Student: The target is a bacterial GYD domain-containing protein: MPIFMMFGKYTTEAMQGISPGRTEKAVRLIKANGGKVVSMYAVMGKHDLVFTLDFPDSESAFATSVALNQLTGITFTTSPVVEVEMFDRLIAKAKEI

The starting design is an antibody Fv: VH: QVQLQESGPGLVKPSETLSLTCTVSGFSLSYYASHWVRQAPGKGLEWLGVIESDGETKYNTPFTSRLTISVDTSKNQFSLKLSSVTAADTAVYYCAREEDYVILHWGQGTLVTVSS VL: EIVLTQSPDFQSVTPKEKVTITCRASQSVYENLHWYQQKPDQSPKLLIKHASELQSGIPSRFSGSGSGTDFTLTINSLEAEDAATYYCQQLGFYTATFGQGTKLEIK

Here is the predicted structure of the unmutated complex.
Amino acid sequence: MPIFMMFGKYTTEAMQGISPGRTEKAVRLIKANGGKVVSMYAVMGKHDLVFTLDFPDSESAFATSVALNQLTGITFTTSPVVEVEMFDRLIAKAKEI
Amino acid sequence: QVQLQESGPGLVKPSETLSLTCTVSGFSLSYYASHWVRQAPGKGLEWLGVIESDGETKYNTPFTSRLTISVDTSKNQFSLKLSSVTAADTAVYYCAREEDYVILHWGQGTLVTVSS
Amino acid sequence: EIVLTQSPDFQSVTPKEKVTITCRASQSVYENLHWYQQKPDQSPKLLIKHASELQSGIPSRFSGSGSGTDFTLTINSLEAEDAATYYCQQLGFYTATFGQGTKLEIK
């Protein structure tokens, strides 16, 4: 399954409602769209959260990103990712063209 | 550790409101979605609805006009009200808790009979 | 609404035989399909979660497979205590549904 990273930033409204129940609801929504949680971290810096997720396809990841923004009040931006080893293979292949 | 227990009247008259309470222990209703499921005698399991960790409810379509699920976190309880009951609503009623996006923990069930 | 159709409705089986029960969903539920066992006068008991994950405390003779719309519960080397009714169940974001059940009796 393709891997995606979702970077979350709390809105002012979301900061007021921080609770473990919100995490559970986010996980339910991810799974309802066919996703699986690889990891979830609270982070310090430009973002507040980072999730690593598997989805069956980009459409499911897109739908989940939109739904999570609407449900949680946390602004998520989503990037498809590959492991660095795979990236290196892709770069080597592209140079042969 | 996780326990759920249904309680309420075992007999309800037709056209009245069936009211049940699920008392929980070993977890907080603010952290987990909780469900009601019923089973008519000799029949299969029928999902009624869910109250999510944030208090939002979702109901099985045939019950949307008659069913209310609510929560009282101060008492560690969530409740079911089903209005305008008929004999078809006679069933064992289960409360249950979701874990990891699956209904895992069940109460013992309580039989409610709708009869004059 | 997602409809789950189990097959067969009923099966009478000899101990130690392999039993297969199927569940078909009317639309994709991904791997969000779960299997329950219910004995008379008891609450349902989770056997398999997320299509193929064996629940803690469940004997390894039970297994599940499938994804999307077609799912299978398998009982290898059936034991007398496995006489029960088996349900598949999907859990969606908006609603959940159960299959109609498969009653398993021991000869």

How does it sit on the target?

Tutor: The heavy loops meet a helix, with acidic side chains facing its Lys25 and Arg28 and H:Tyr101 lying against Arg28 and Lys31. The light loops cover the end of that helix and reach Lys36 and Pro56. H: and L: mark the binder's heavy and light chains, each numbered sequentially, and unprefixed residues are the target's. All structures and binding effects here are computed and would need experiments to confirm them.

Student: What do H:Glu56Asp and L:Tyr94His do? The glutamate forms a salt bridge with Lys25, while the tyrosine has no lasting target contact.

Tutor: Predicted binding is stronger, so this variant becomes the parent, the design that further changes build on. H:Asp56 keeps the bridge and also packs against Lys25, while L:His94 stays uninvolved. The shorter acid may fit better, though either change could be responsible.

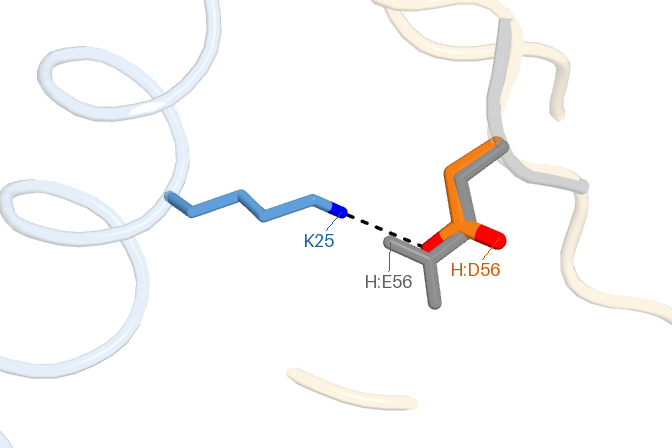
H:Glu56Asp beside Lys25, with the old side chain gray, the new one orange and the target blue. Each close-up shows one of several predicted models, with close polar atoms joined by dashes; some don't hold up in repeat predictions, and the text doesn't count them.

Student: And H:Ser53Glu with H:Asp100Asn? The serine hydrogen-bonds to Glu24, and the aspartate has no regular partner.

Tutor: The variant scores about level with the parent, which stays. H:Glu53 bridges to Arg28 but sits near the like-charged Glu24, to which H:Asn100 makes a backbone hydrogen bond. H:Glu52 loses Arg28 and H:Asp56 its bridge to Lys25, so gains and losses may cancel.

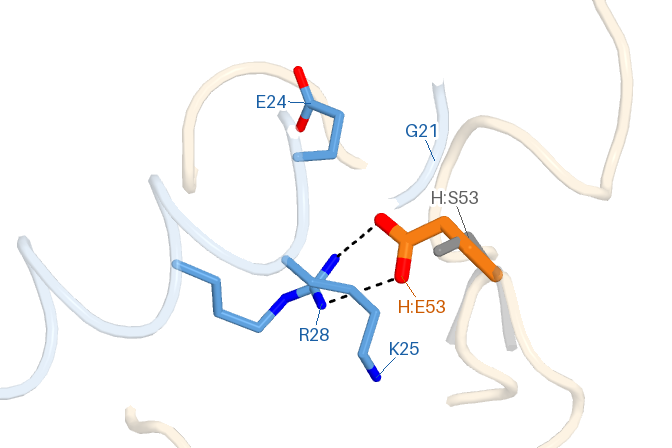
H:Ser53Glu among Gly21, Glu24, Lys25 and Arg28.

Student: L:Asn32 hydrogen-bonds to the Lys31 backbone, and L:Phe93 rests on Arg28, Leu29 and Leu71. What about L:Asn32Ser with L:Phe93Ser?

Tutor: The predicted effect is strongly negative, and no reliable pose emerges. Serine may be too short to supply either the bond or the ring's packing.

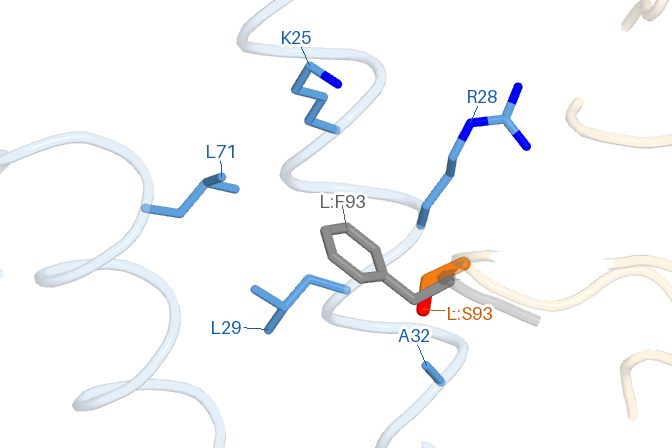
L:Phe93Ser with Arg28, Leu29, Ala32 and Leu71.

Student: How do H:Asp56Ser and H:Tyr101Trp fare? The aspartate pairs with Lys25, and the tyrosine covers Val27, Arg28 and Lys31.

Tutor: They are expected to reduce affinity. H:Trp101 extends its packing to Glu24, but H:Ser56 offers Lys25 only a hydrogen bond. Losing the charge pair is a plausible cause, as is the bulkier ring.

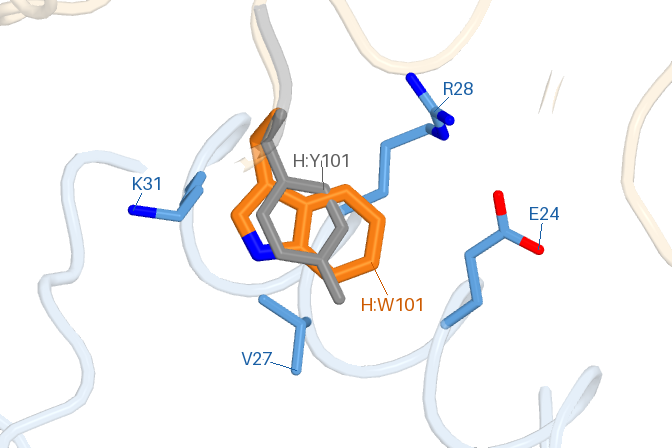
H:Tyr101Trp against Glu24, Val27, Arg28 and Lys31.

Student: What about H:Leu29Ser alone? The leucine makes no consistent contact with the target.

Tutor: It scores above the parent and is carried forward. H:Ser29 hydrogen-bonds to Glu24 in place of H:Ser53, while H:Tyr31 gains packing on Glu24 and Lys25 and a backbone hydrogen bond to Glu24. Replacing the leucine may let this loop settle against the helix.

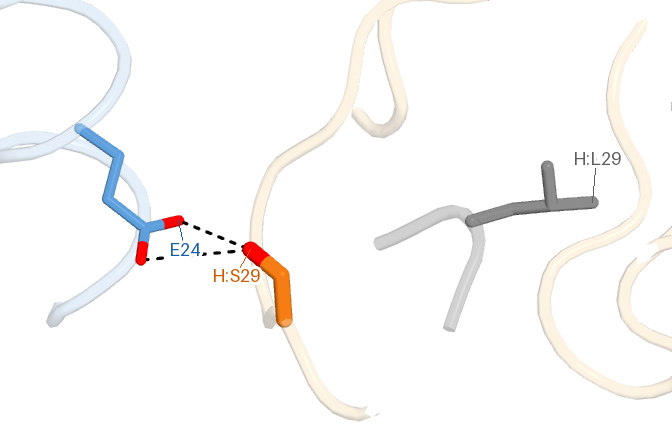
H:Leu29Ser near Glu24.

Student: Suppose we combine H:Glu52Asp and L:Gly92Ser. The glutamate bridges to Lys25, and the glycine grazes Arg28 and Ala32.

Tutor: Predicted binding is essentially unchanged, and neither change is kept. H:Asp52 retains the bridge and L:Ser92 just brushes Arg28, suggesting that either acid can serve Lys25.

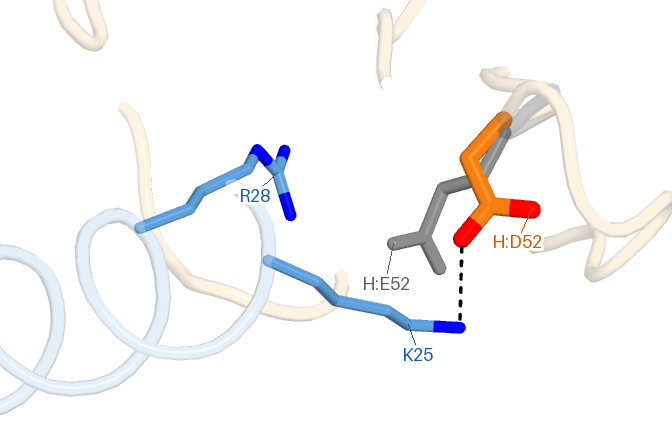
H:Glu52Asp with Lys25 and Arg28.

Student: H:Glu98 forms a salt bridge with Arg28, and H:Asp100 lightly touches Lys31. What follows from H:Glu98Trp and H:Asp100Gln?

Tutor: The pair scores below the parent. H:Trp98 merely skims Glu24, and H:Gln100 finds no stable partner. Removing acids from a loop facing basic residues probably hurts, particularly as the Arg28 bridge disappears.

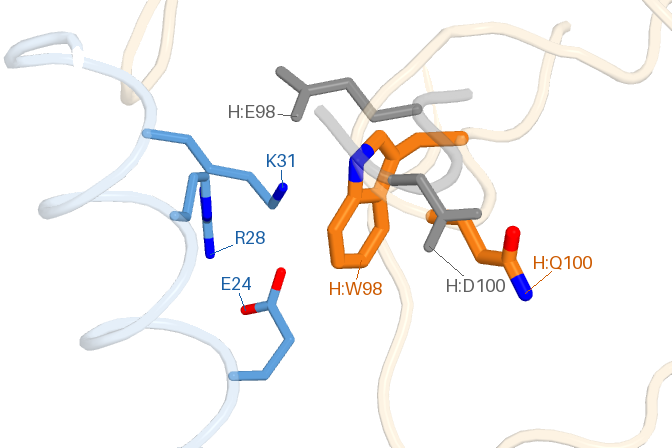
H:Glu98Trp and H:Asp100Gln near Glu24, Arg28 and Lys31.

Student: Does H:Ser29Asn matter, given the serine's hydrogen bond to Glu24?

Tutor: The predicted effect is about neutral, so serine stays. H:Asn29 loses that bond, while H:Glu52 gains packing on Lys25. The earlier gain may therefore owe more to replacing leucine with a polar residue than to the bond itself.

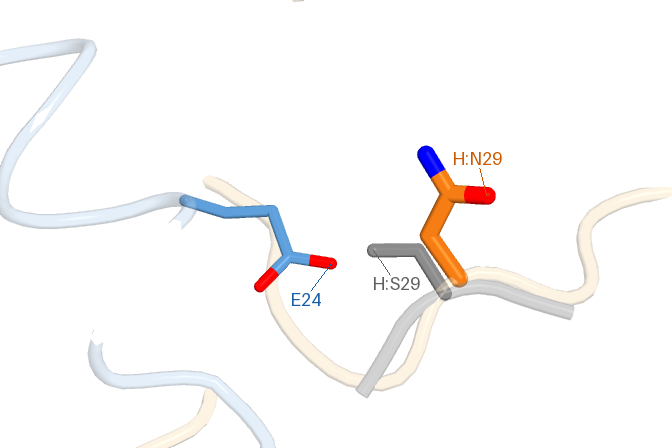
H:Ser29Asn beside Glu24.

Student: What of H:Ser30Gly with H:Tyr31Lys? The serine bonds to the Gly21 backbone, and the tyrosine lies across Gly21, Glu24, Lys25 and Arg28.

Tutor: Predicted binding is weaker. H:Gly30 loses contact, and H:Lys31 packs only against Glu24. Lysine probably replaces a broad ring poorly among basic neighbours, and glycine may also loosen the loop.

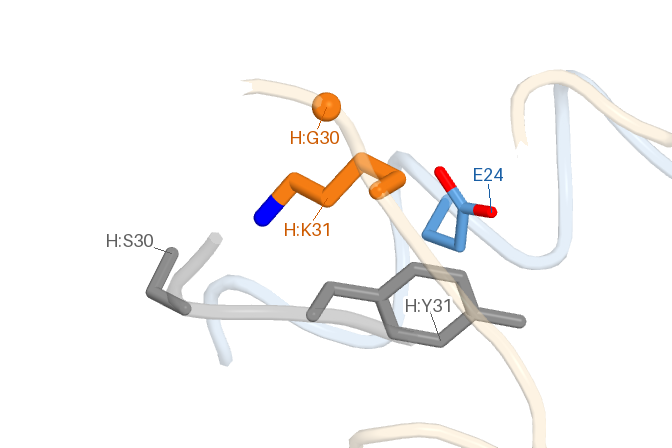
H:Tyr31Lys and H:Ser30Gly with Glu24.

Student: And H:Asp100Arg plus L:Asn32Leu? The aspartate grazes Lys31, whose backbone the asparagine hydrogen-bonds to.

Tutor: This variant scores far below the parent and cannot be placed with confidence. Arginine may repel Lys31, and leucine's side chain cannot hydrogen-bond, but their separate costs are unknown.

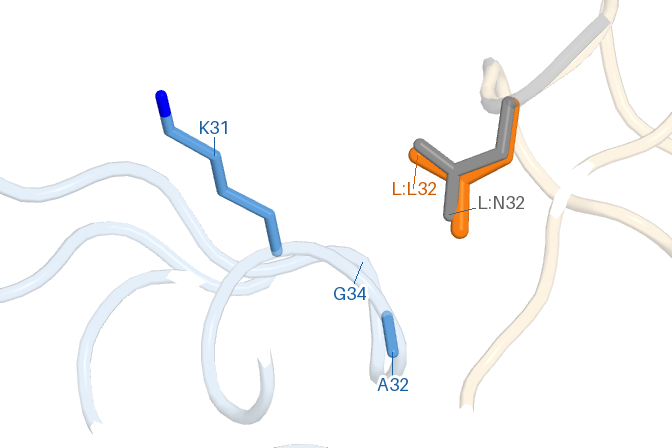
L:Asn32Leu overlaid on the parent's pose, with Lys31, Ala32 and Gly34.

Student: How about H:Tyr31His and H:Glu98Asp, changing the ring that spans Gly21 to Arg28 and the acid paired with Arg28?

Tutor: A large drop in affinity is expected. H:Asp98 keeps the bridge, but H:His31 packs only on Glu24, and L:Phe93 loses its backbone hydrogen bond to Arg28. Reduced ring coverage seems a likely cause, although the shorter acid could contribute.

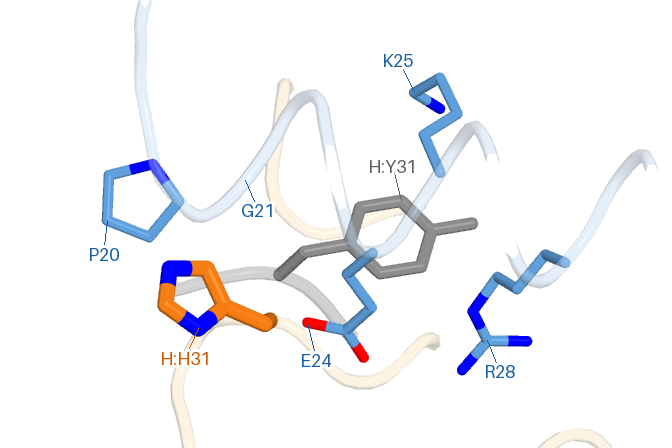
H:Tyr31His among Pro20, Gly21, Glu24, Lys25 and Arg28.

Student: H:Ser30 bonds to the Gly21 backbone, and L:Leu91 just reaches Arg28. What do H:Ser30Phe and L:Leu91Pro do?

Tutor: Their predicted effect is negative. H:Phe30 rests on Pro20, L:Pro91 has no lasting contact, and both H:Ser29 and H:Tyr31 lose their bonds to Glu24. The added bulk may displace the heavy loop, or proline may distort the light one.

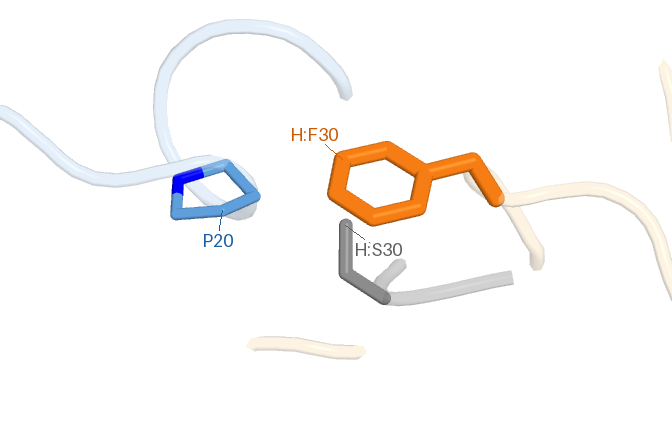
H:Ser30Phe beside Pro20.

Student: What happens with H:Asp100Leu and L:Tyr30Asn? The aspartate brushes Lys31, while the tyrosine packs against Asn33, Gly34 and Pro56.

Tutor: Predicted binding is much weaker, with no trustworthy pose to inspect. A flat ring probably suits that glycine and proline surface better than a small amide, and removing the acid near Lys31 may add to the loss.

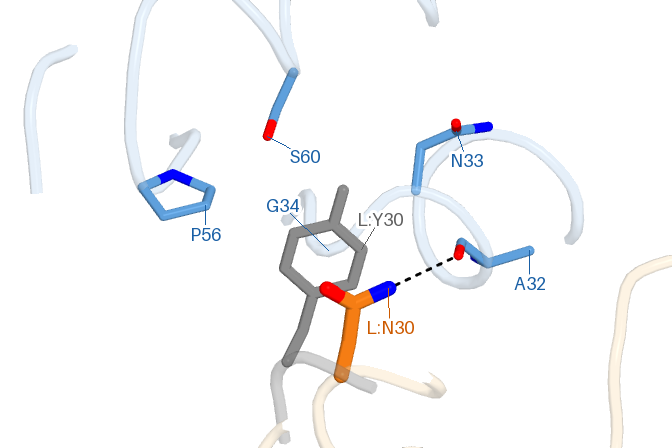
L:Tyr30Asn with Ala32, Asn33, Gly34, Pro56 and Ser60.

Student: And H:Glu52Trp by itself, where the glutamate pairs with Lys25?

Tutor: It scores below the parent. H:Trp52 packs against Lys25 and Arg28, but the salt bridge goes, as do the bonds from H:Ser29 and H:Tyr31 to Glu24. Extra packing apparently does not repay those polar losses.

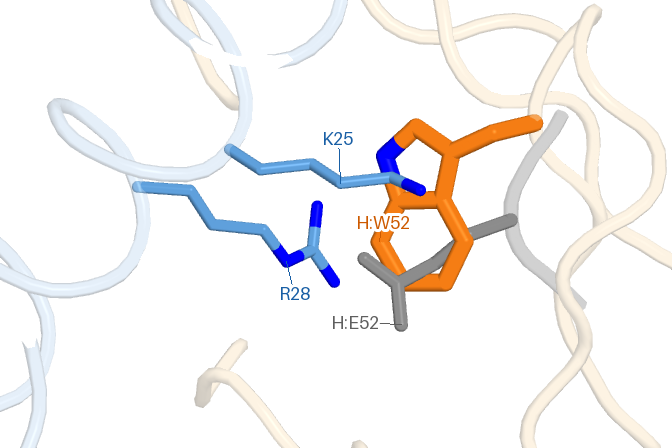
H:Glu52Trp against Lys25 and Arg28.

Student: What about H:Ser53Gly with L:Phe93Tyr? The serine now has no regular contact. The phenylalanine touches Lys25, Arg28, Leu29 and Ala32, with a backbone hydrogen bond to Arg28.

Tutor: Together they are expected to reduce affinity. H:Gly53 stays out of contact, and L:Tyr93 keeps only the packing on Arg28 and Leu29. The hydroxyl may suit this partly nonpolar patch poorly, or glycine may make its own loop too flexible.

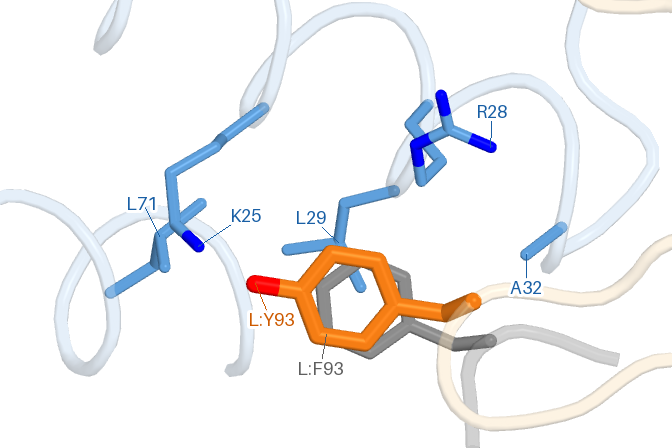
L:Phe93Tyr among Lys25, Arg28, Leu29 and Ala32.

Student: How do H:Lys58Gly and L:Phe93Trp compare? The lysine has no steady partner, and the phenylalanine sits as just described.

Tutor: The predicted effect is positive, and both changes enter the parent. L:Trp93 has the same partners as the phenylalanine, and H:Gly58 has none, so the contacts do not explain the gain. A larger ring might fill the patch better, or removing a positive charge near Lys25 might help.

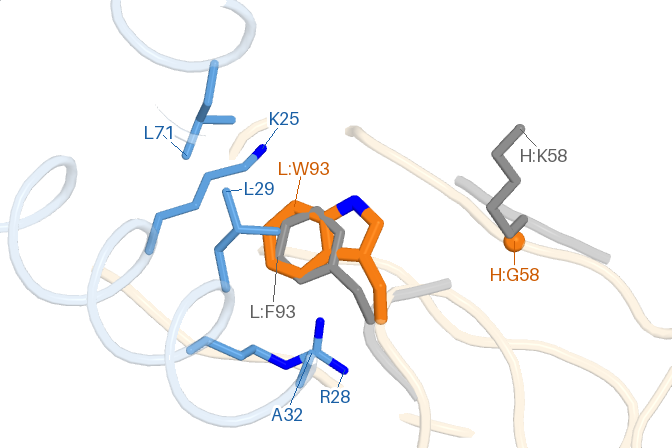
L:Phe93Trp and H:Lys58Gly with Lys25, Arg28, Leu29 and Ala32.

Student: What does L:Asn32Arg do to the position that bonds to the Lys31 backbone?

Tutor: It weakens predicted binding. L:Arg32 instead packs on Ala32 and bonds to its backbone. A long, positive side chain probably fits less well beside Lys31 than a compact, neutral amide.

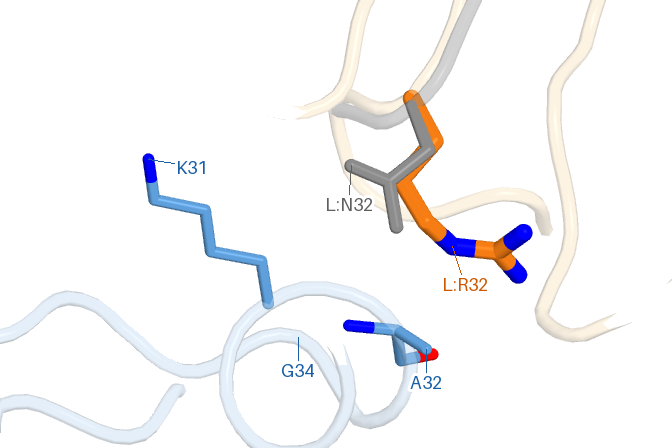
L:Asn32Arg near Lys31, Ala32 and Gly34.

Student: And H:Asp56Thr with H:Glu98Thr? These acids bridge to Lys25 and Arg28, respectively.

Tutor: The variant scores far below the parent. H:Thr56 hardly reaches Lys25, and H:Thr98 loses contact. H:Glu52 picks up a bridge to Arg28, but that seems insufficient to replace the lost charge pairs.

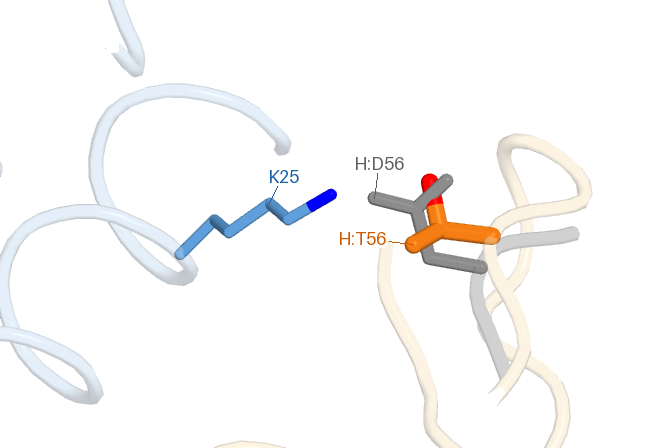
H:Asp56Thr beside Lys25.

Student: Which design comes out best overall?

Tutor: The one carrying H:Leu29Ser, H:Glu56Asp, H:Lys58Gly, L:Phe93Trp and L:Tyr94His. It scores far above the start, and its interface is predicted with confidence.

Its sequence is: VH: QVQLQESGPGLVKPSETLSLTCTVSGFSSSYYASHWVRQAPGKGLEWLGVIESDGDTGYNTPFTSRLTISVDTSKNQFSLKLSSVTAADTAVYYCAREEDYVILHWGQGTLVTVSS VL: EIVLTQSPDFQSVTPKEKVTITCRASQSVYENLHWYQQKPDQSPKLLIKHASELQSGIPSRFSGSGSGTDFTLTINSLEAEDAATYYCQQLGWHTATFGQGTKLEIK

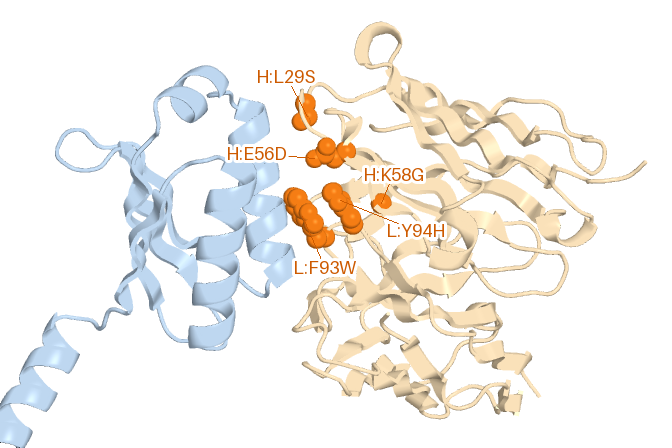
The final complex, with the target pale blue, the binder pale orange and side chains that differ from the start as orange spheres.

Student: So what does this target want from a binder?

Tutor: The predictions favor acids facing its basic residues: H:Glu52, H:Asp54 and H:Asp56 around Lys25, H:Glu98 at Arg28, H:Asp100 at Lys31 and L:Glu31 at Lys36. They also favor broad aromatic rings, with H:Tyr31, H:Tyr101 and L:Trp93 along the helix and L:Tyr30 over Gly34 and Pro56. Compact polar residues suit L:32, where asparagine bonds to the Lys31 backbone, and H:29, where serine and asparagine score alike.

They argue against removing the acids that pair with Lys25 and Arg28, shrinking the rings at H:31, L:30 or L:93, or putting bulky residues at H:30, H:52 or L:32. Of these warnings, only tryptophan at H:52 and arginine at L:32 rest on single changes, and the others are inferred from pairs.